# Shaping a nanobody against the sulfur carrier subunit of molybdopterin synthase

The target, the sulfur carrier subunit of a bacterial molybdopterin synthase: MIKVLLFAHLKEQAGRSEMDINCEKMTVAELRQALAEKGILQQDAVMVAVNEEFARDEEMVHSGDTVALIPPVSGG

The starting nanobody: QVQLQESGGGLVQPGGSLRLSCAASGSISSAYYVGWYRQPPGKQREWVATIFSSGNINYADSVKGRFAISRDNAKNTVYLQMNDLKPEDTAVYYCNALWRDDESWGQGTQVTVSS

This is the structural model for those sequences.
């Protein structure tokens, strides 16, 4: 399971502070797409941190990783 | 709610240094994330540097090697040491902290790099 932490307006949009993705691995780009299909990240630019390190879209996320979605500007 | 207050901004010549402080009214060590952002004149706010709860540090490419973020948990303060300052570093600098149930922004401190 990939754990996704949601902060600020993303937490409010999803109605939860974290969620799981059941996948062995995916790229950050694929993660963004999967979240967009769930109604998250539709109109927001966010930074993606994998295990507390910001990651580019081509980098891999594996099962057991924790991903944080961090807005570059406060969503308030 | 934890309050954040930036200080240390000012006018400095190109090549100079400043150290910004972000003082928190509560525990900064419990924050998942403390970040510095800046808003240059006429532009959108942009990310500069982050220190995570684990101590992991990340920088924007434009400041790597020139800026250093650090944290003093005993003083509930995060610092941004800015060296080799350039005119494009001119901006209002904001600190931001994220907890699981809360978020705070400071009011900003002006940094101006000009001869």
């Amino acid at each position: 399971m990939i754990k996704v932490l949601l902060f600020a307006h993303l937490k409010e949009q999803a109605g939860r502070s974290e969620m799981d993705i059941n996948c062995e691995k995916m790229t950050v780009a694929e993660l963004r797409q999967a979240l967009a299909e769930k109604g998250i990240l539709q109109q927001d630019a966010v930074m993606v941190a994998v295990n507390e390190e910001f990651a580019r879209d081509e980098e891999m996320v594996h099962s057991g990783d924790t991903v944080a979605l961090i807005p570059p500007v406060s969503g308030g | 709610q934890v309050q954040l207050q930036e200080s240390g901004g000012g006018l400095v010549q190109p090549g100079g240094s400043l150290r910004l402080s972000c003082a928190a009214s509560g525990s900064i060590s419990s924050a998942y994330y403390v970040g510095w952002y800046r808003q240059p004149p006429g532009k959108q706010r942009e990310w500069v540097a982050t220190i995570f709860s684990s101590g992991n540090i990340n920088y924007a490419d434009s400041v790597k090697g020139r800026f250093a973020i650090s944290r003093d948990n005993a003083k509930n303060t995060v610092y941004l040491q800015m060296n080799d300052l350039k005119p494009e570093d001119t901006a209002v600098y904001y600190c931001n902290a994220l907890w699981r149930d809360d978020e705070s922004w400071g009011q900003g401190t002006q940094v101006t790099v000009s001869s």

The site spans the target's strand residues Leu5, Met47, Ala49, Ala68 and Ile70, the loops around Phe7 and Glu52–Phe54, helical Lys11, and the tail from Pro71 onward. Numbering is sequential along each chain and follows no antibody scheme.

Initially, the binder's CDR1 tyrosines, Tyr32 and Tyr33, rest on the target's strands, CDR2 meets target Glu52 and Phe54, and CDR3 reaches target Phe7 and Lys11. All structures and binding effects here are computed, and none has been tested experimentally. Each step makes swaps in the parent sequence, the best design up to that point.

## 1. Phe52Met and Asn58Gly

Predicted binding is much weaker with Phe52Met and Asn58Gly in CDR2. In the parent, Phe52 lies against target Ala49, Glu52, Phe54 and Ile70, while Asn58 hydrogen-bonds to the backbone of target Phe54. The variant has no reliable pose, and losing either the ring or the hydrogen bond could be responsible.

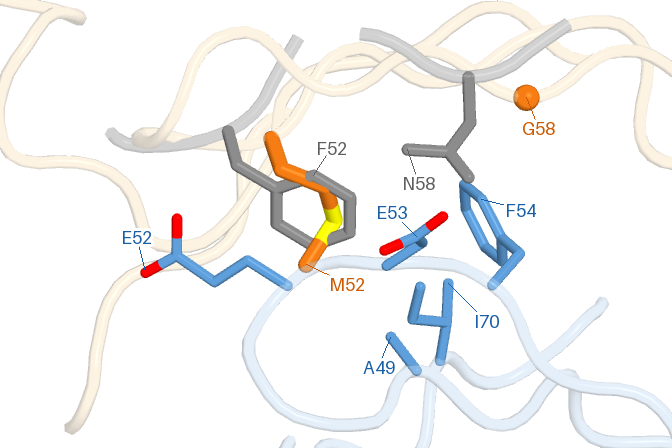
Phe52Met and Asn58Gly near target Ala49, Glu52, Phe54 and Ile70, with old side chains gray, new ones orange and target residues blue. The close-ups each come from a single predicted structure, whose polar contacts are dashed; the text counts only contacts that most of the models share.

## 2. Phe52Val and Arg100Pro

Pairing Phe52Val with Arg100Pro in CDR3 gives a far poorer predicted binder that cannot be placed confidently. Valine is probably too short to cover what the ring covers. Proline also constrains the loop and cannot reproduce Arg100's hydrogen bond to target Ser17 or salt bridge to target Glu18.

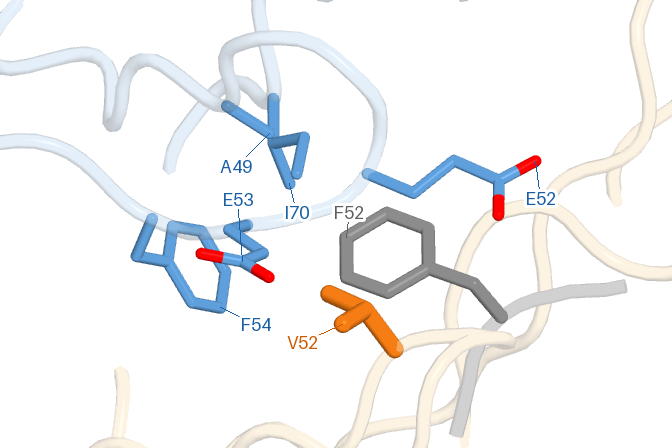
Phe52Val beside target Ala49, Glu52, Phe54 and Ile70.

## 3. Ser54His and Asn56Lys

Ser54His and Asn56Lys leave predicted binding essentially unchanged. His54 keeps both of the serine's hydrogen bonds to target Glu52 and adds packing. Lys56 trades a hydrogen bond to that residue's backbone for one to the backbone of target Asn51, and lies along target Glu52 and Glu53. This edge of CDR2 seems to accommodate larger side chains, but the parent stays.

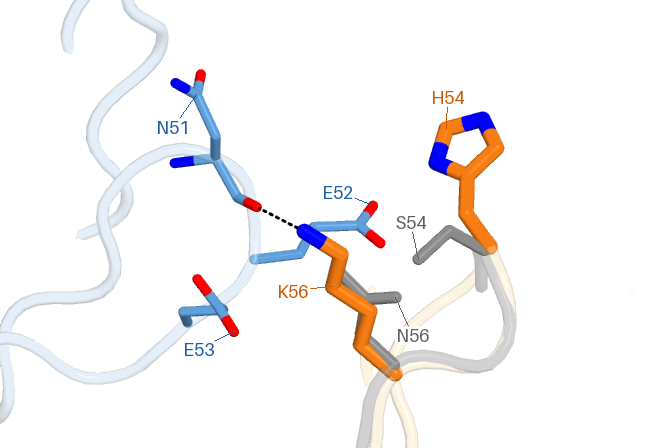
Ser54His and Asn56Lys next to target Asn51, Glu52 and Glu53.

## 4. Tyr32Trp, Thr50Trp and Arg100Met

Together, Tyr32Trp, Thr50Trp and Arg100Met are predicted to diminish binding. The parent's Tyr32 fits against target Leu5, Phe7, Glu52 and Ala68, and its Thr50 touches target Phe54. Two tryptophans may crowd these places, while methionine gives up the arginine's salt bridge. With no dependable pose, the causes cannot be separated.

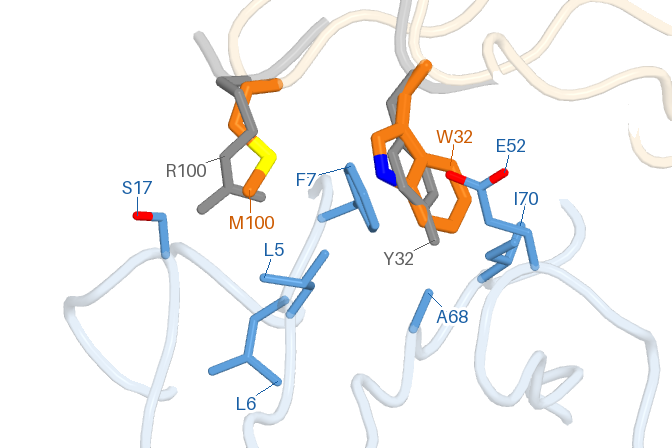
Tyr32Trp and Arg100Met among target Leu5, Phe7, Ser17, Glu52 and Ala68.

## 5. Ser53Asp and Asp101Ser

Predicted binding holds about level with Ser53Asp and Asp101Ser, so neither is kept. Asp53 replaces a hydrogen bond to target Glu52 with a nearby like charge, and Ser101 gives up the salt bridge to target Lys11. Both look costly, which suggests that these polar contacts contribute little or are offset as CDR2 rearranges its hydrogen bonds.

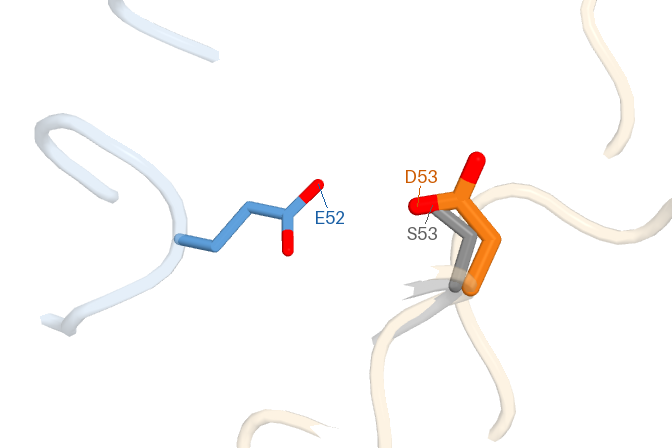
Ser53Asp next to target Glu52.

## 6. Tyr32Phe and Phe52Ile

With Tyr32Phe and Phe52Ile, predicted binding is far weaker, and the pose becomes uncertain. Position 32 loses only a hydroxyl, whereas position 52 loses its flat face against target Ala49, Phe54 and Ile70. Three variants with a nonaromatic residue there have now fared badly, which points to the ring, although each carries a second swap.

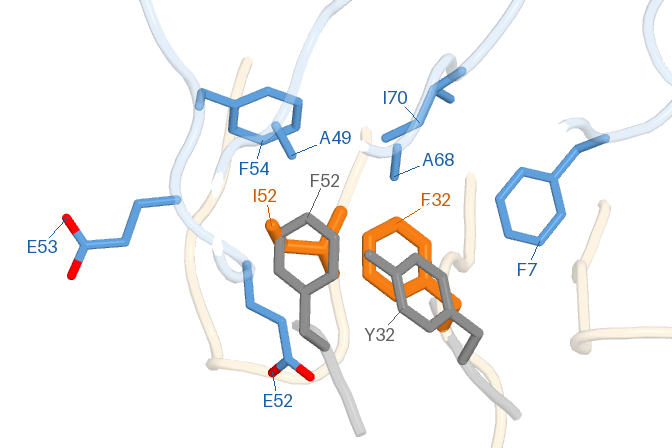
Tyr32Phe and Phe52Ile with target Phe7, Ala49, Phe54, Ala68 and Ile70.

## 7. Ser53Gln, Ser54Leu and Arg100Leu

The combination of Ser53Gln, Ser54Leu and Arg100Leu is a better predicted binder and becomes the parent sequence. Leu100 gives up the links to target Ser17 and Glu18 but settles against target Phe7, retaining the backbone hydrogen bond to target Lys11. Leu54 likewise keeps its backbone bond to target Glu52 and now packs against that residue, which Gln53 only grazes. Burying nonpolar surface plausibly pays more here than the lost polar contacts do, though no swap can be credited alone.

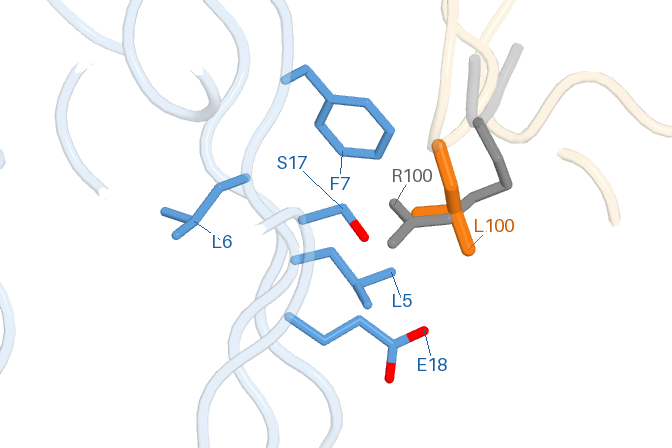
Arg100Leu near target Leu5, Leu6, Phe7, Ser17 and Glu18.

## 8. Tyr32Trp, Phe52Tyr and Asp101Gln

Tyr32Trp, Phe52Tyr and Asp101Gln are predicted to diminish binding sharply, and no convincing pose emerges. The parent's Asp101 hardly reaches target Lys11, so suspicion falls on the rings. Trp32 may be too bulky beside target Leu5 and Phe7, or the hydroxyl of Tyr52 may lack a partner near target Ala49 and Phe54.

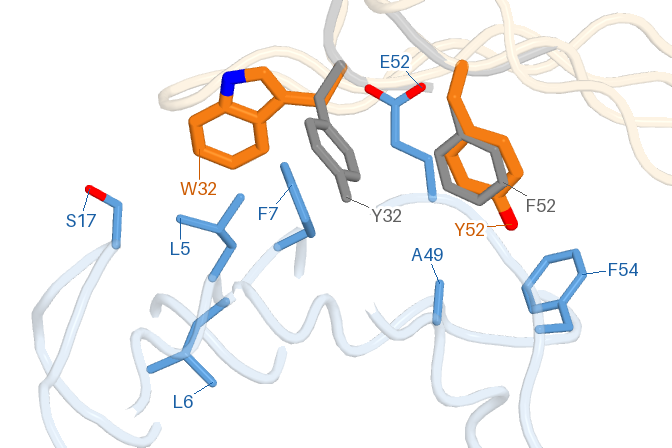
Tyr32Trp and Phe52Tyr laid onto the parent's pose, with target Leu5, Phe7, Ala49, Glu52 and Phe54.

## 9. Tyr33Glu, Leu54Phe and Asp102Ser

A much poorer predicted binder results from Tyr33Glu, Leu54Phe and Asp102Ser. Its placement is unresolved, but Glu33 would put a charge where tyrosine covers hydrophobic target Ile70, a likely penalty. Replacing Leu54 against target Glu52 may also matter, while Asp102 has little contact to lose.

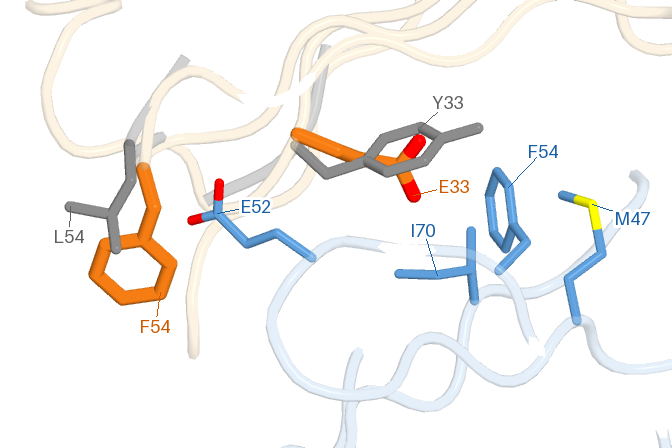
Tyr33Glu and Leu54Phe laid onto the parent's pose, with target Met47, Glu52, Phe54 and Ile70.

## 10. Tyr33Trp and Trp99Phe

Predicted binding is much weaker after Tyr33Trp and Trp99Phe. Trp33 actually reaches further, adding target Met47 and Phe54 to Ile70, and position 99 only brushes target Phe7 with either ring. Binder Leu98 loses target Ile70 and binder Asn56 loses a hydrogen bond, but the contacts do not explain so large a drop.

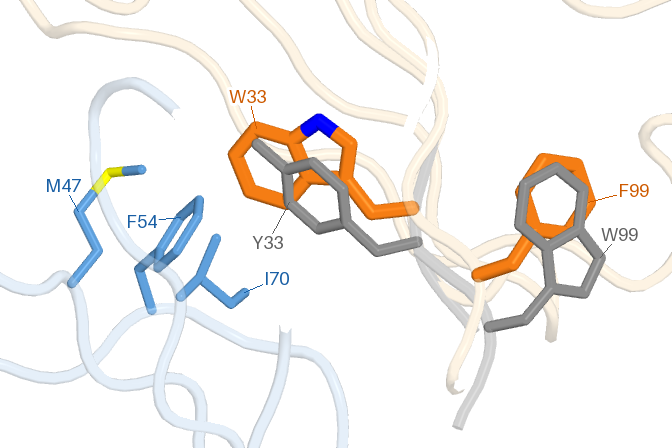
Tyr33Trp and Trp99Phe, with target Met47, Phe54 and Ile70.

## 11. Leu54Ser and Trp99Tyr

Leu54Ser, a return to the starting residue, and Trp99Tyr give weaker predicted binding. Serine regains its hydrogen bond to target Glu52 at the expense of the leucine's packing. Tyr99 remains peripheral, yet its neighbors Leu98 and Leu100 lose contacts with target Ile70 and Lys11, so a disturbed CDR3 may share the blame.

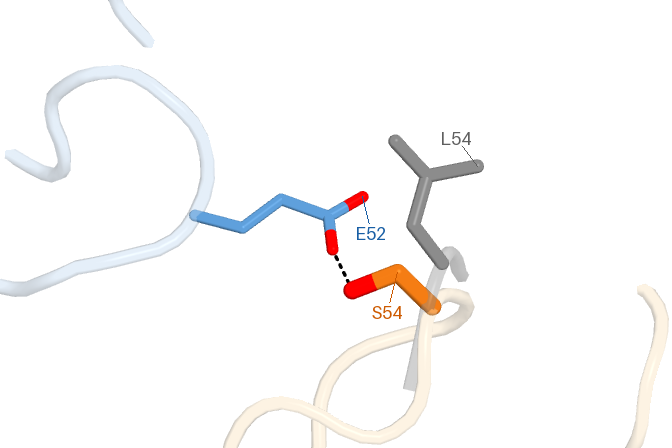
Leu54Ser beside target Glu52.

## 12. Asn56Leu and Asp101Trp

The variant carrying Asn56Leu and Asp101Trp is a poorer predicted binder. Leu56 still leans on target Glu52 but cannot make the asparagine's hydrogen bond, and binder Asn58 loses its bond to that residue's backbone. Trp101 barely meets target Lys11, so it offers little in return.

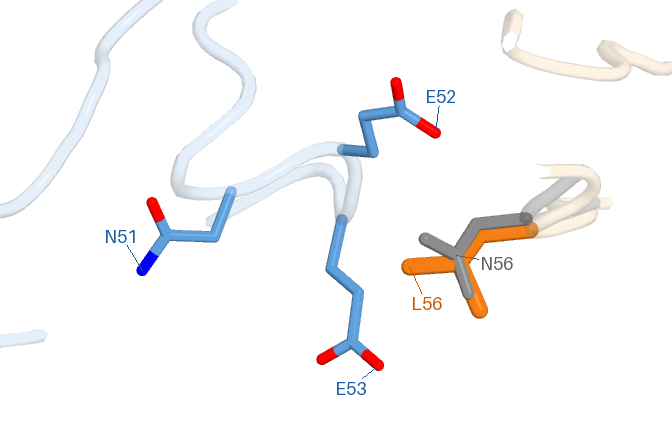
Asn56Leu near target Asn51, Glu52 and Glu53.

## 13. Asp101Glu and Glu103Trp

Asp101Glu and Glu103Trp are predicted to boost binding, and both enter the parent sequence. Glu103 offers one hydrogen bond to target Ser74, whereas Trp103 spreads over target Ile70, Pro71 and Val73 and hydrogen-bonds to the backbone of target Pro71 and Pro72. An indole suits such a patch, with its broad nonpolar face and a donor for exposed carbonyls. The longer Glu101 forms a salt bridge with target Lys11, though it also nears the like charge of target Glu12. Trp103 looks the larger contributor, but it is not tested alone.

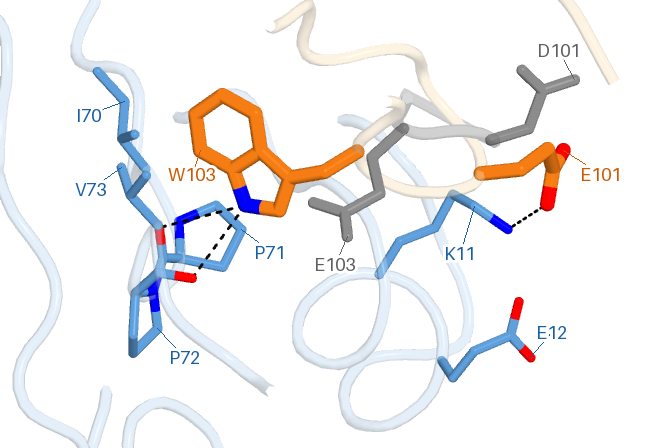
Asp101Glu and Glu103Trp, the old binder laid onto the new pose, with target Lys11, Glu12, Ile70, Pro71, Pro72 and Val73.

## 14. Tyr32Phe, Leu54Ser and Asp102Ser

Predicted binding is weaker with Tyr32Phe, Leu54Ser and Asp102Ser. Phe32 keeps target Leu5, Phe7 and Ala68 but loses Glu52 and Ile70. Ser54 hydrogen-bonds to target Glu52 without the leucine's packing or backbone bond. Ser102 makes no steady contact, and binder Leu100 loses its main-chain bond to target Ala8. Both returns to Ser54 thus accompany a loss, consistent with a preference for leucine.

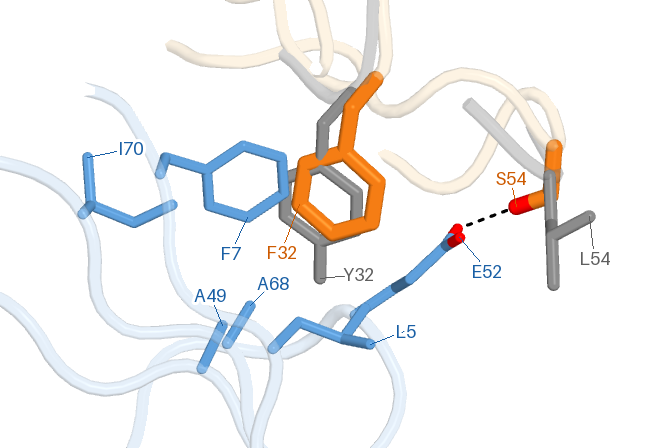
Tyr32Phe and Leu54Ser with target Leu5, Phe7, Glu52, Ala68 and Ile70.

## 15. Phe52Val and Asn56Tyr

Phe52Val with Asn56Tyr makes a far poorer predicted binder, with no trustworthy pose. Valine again removes the ring from target Ala49 and Phe54, and tyrosine may be unable to reproduce Asn56's close hydrogen bonding to target Glu52.

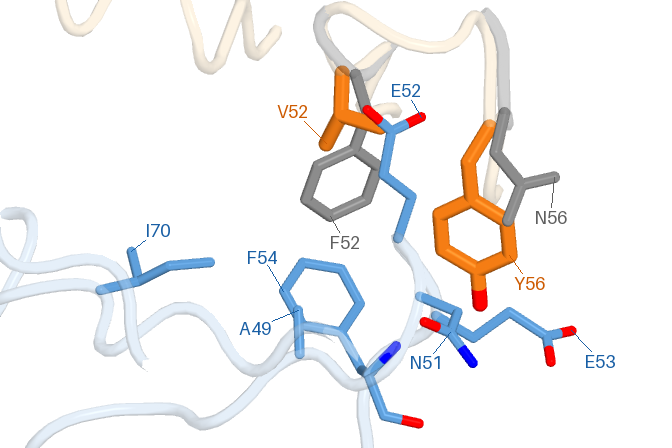
Phe52Val and Asn56Tyr laid onto the parent's pose, with target Ala49, Asn51, Glu52 and Phe54.

## 16. Leu98Trp and Leu100Val

Leu98Trp and Leu100Val are predicted to diminish binding greatly. Leu98 sits among target Phe7, Ile70 and Pro71, and tryptophan keeps only Pro71 while picking up Ala8. The shorter Val100 scarcely reaches target Phe7 and Lys11 and loses the main-chain bond to target Ala8. Both leucines appear well sized for the surface around target Phe7.

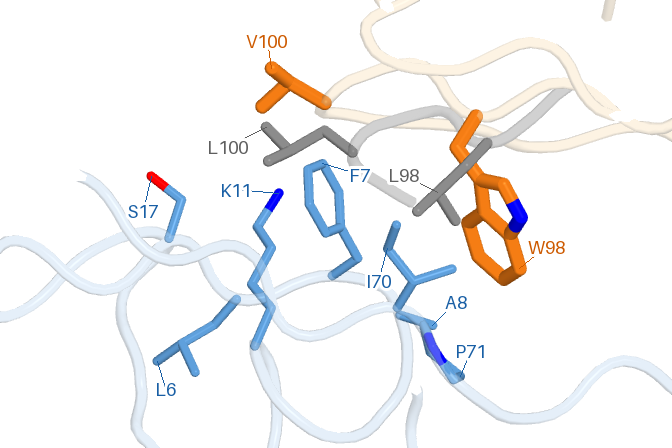
Leu98Trp and Leu100Val around target Phe7, Ala8, Lys11, Ile70 and Pro71.

## 17. Phe52Trp and Asn58His

Predicted binding is stronger with Phe52Trp and Asn58His, and both are kept. Trp52 preserves the packing on target Ala49, Glu52 and Phe54, extends to Ile70, and hydrogen-bonds to the backbone of target Glu52. His58 rests against target Glu53, where the asparagine had only glancing contacts nearby. The indole seems to keep the needed ring while placing a donor where tyrosine's hydroxyl perhaps cannot, though His58 may share the credit.

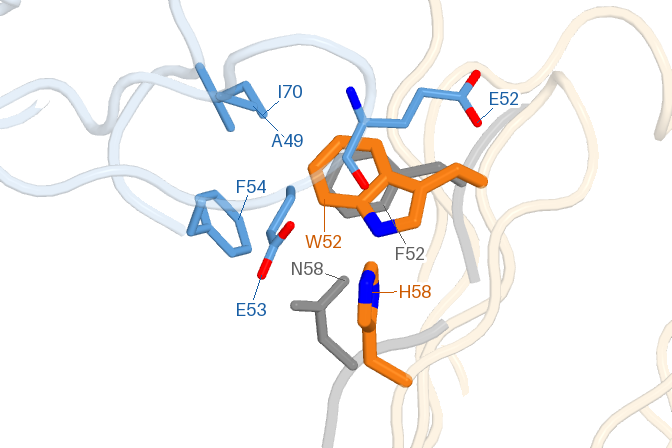
Phe52Trp and Asn58His against target Ala49, Glu52, Glu53, Phe54 and Ile70.

## What this target wants from a binder

The design from step 17 is the best overall, a far better predicted binder than the start, with a confidently modeled interface. It carries Phe52Trp, Ser53Gln, Ser54Leu, Asn58His, Arg100Leu, Asp101Glu and Glu103Trp.

The final sequence: QVQLQESGGGLVQPGGSLRLSCAASGSISSAYYVGWYRQPPGKQREWVATIWQLGNIHYADSVKGRFAISRDNAKNTVYLQMNDLKPEDTAVYYCNALWLEDWSWGQGTQVTVSS

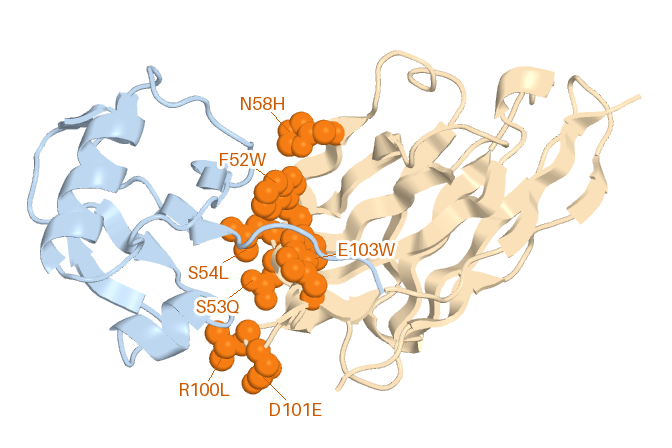
The final complex, with the target pale blue, the binder pale orange and side chains that differ from the start as orange spheres.

The predictions favor covering the target's hydrophobic surface while hydrogen-bonding to its backbone. Binder Trp52 does both at target Ala49, Glu52, Phe54 and Ile70, as does binder Trp103 at target Ile70, Pro71 and Val73. Leucines suit binder positions 98 and 100, around target Phe7 and Ala8, and tyrosines suit positions 32 and 33, against target Leu5, Phe7, Ala68 and Phe54. Along target Asn51–Glu53, the preferred arrangement has leucine at binder position 54, a hydrogen-bond donor at 56 and histidine at 58. Salt bridges appear less important.

Since the swaps always come in groups, the cautions are inferences. The predictions argue against nonaromatic residues at binder position 52, tryptophan at 32, 33 or 98, a negative charge at 33, and shortening the leucines at 54 or 100. Extra bulk is favored where it adds contact without displacing the packing already there.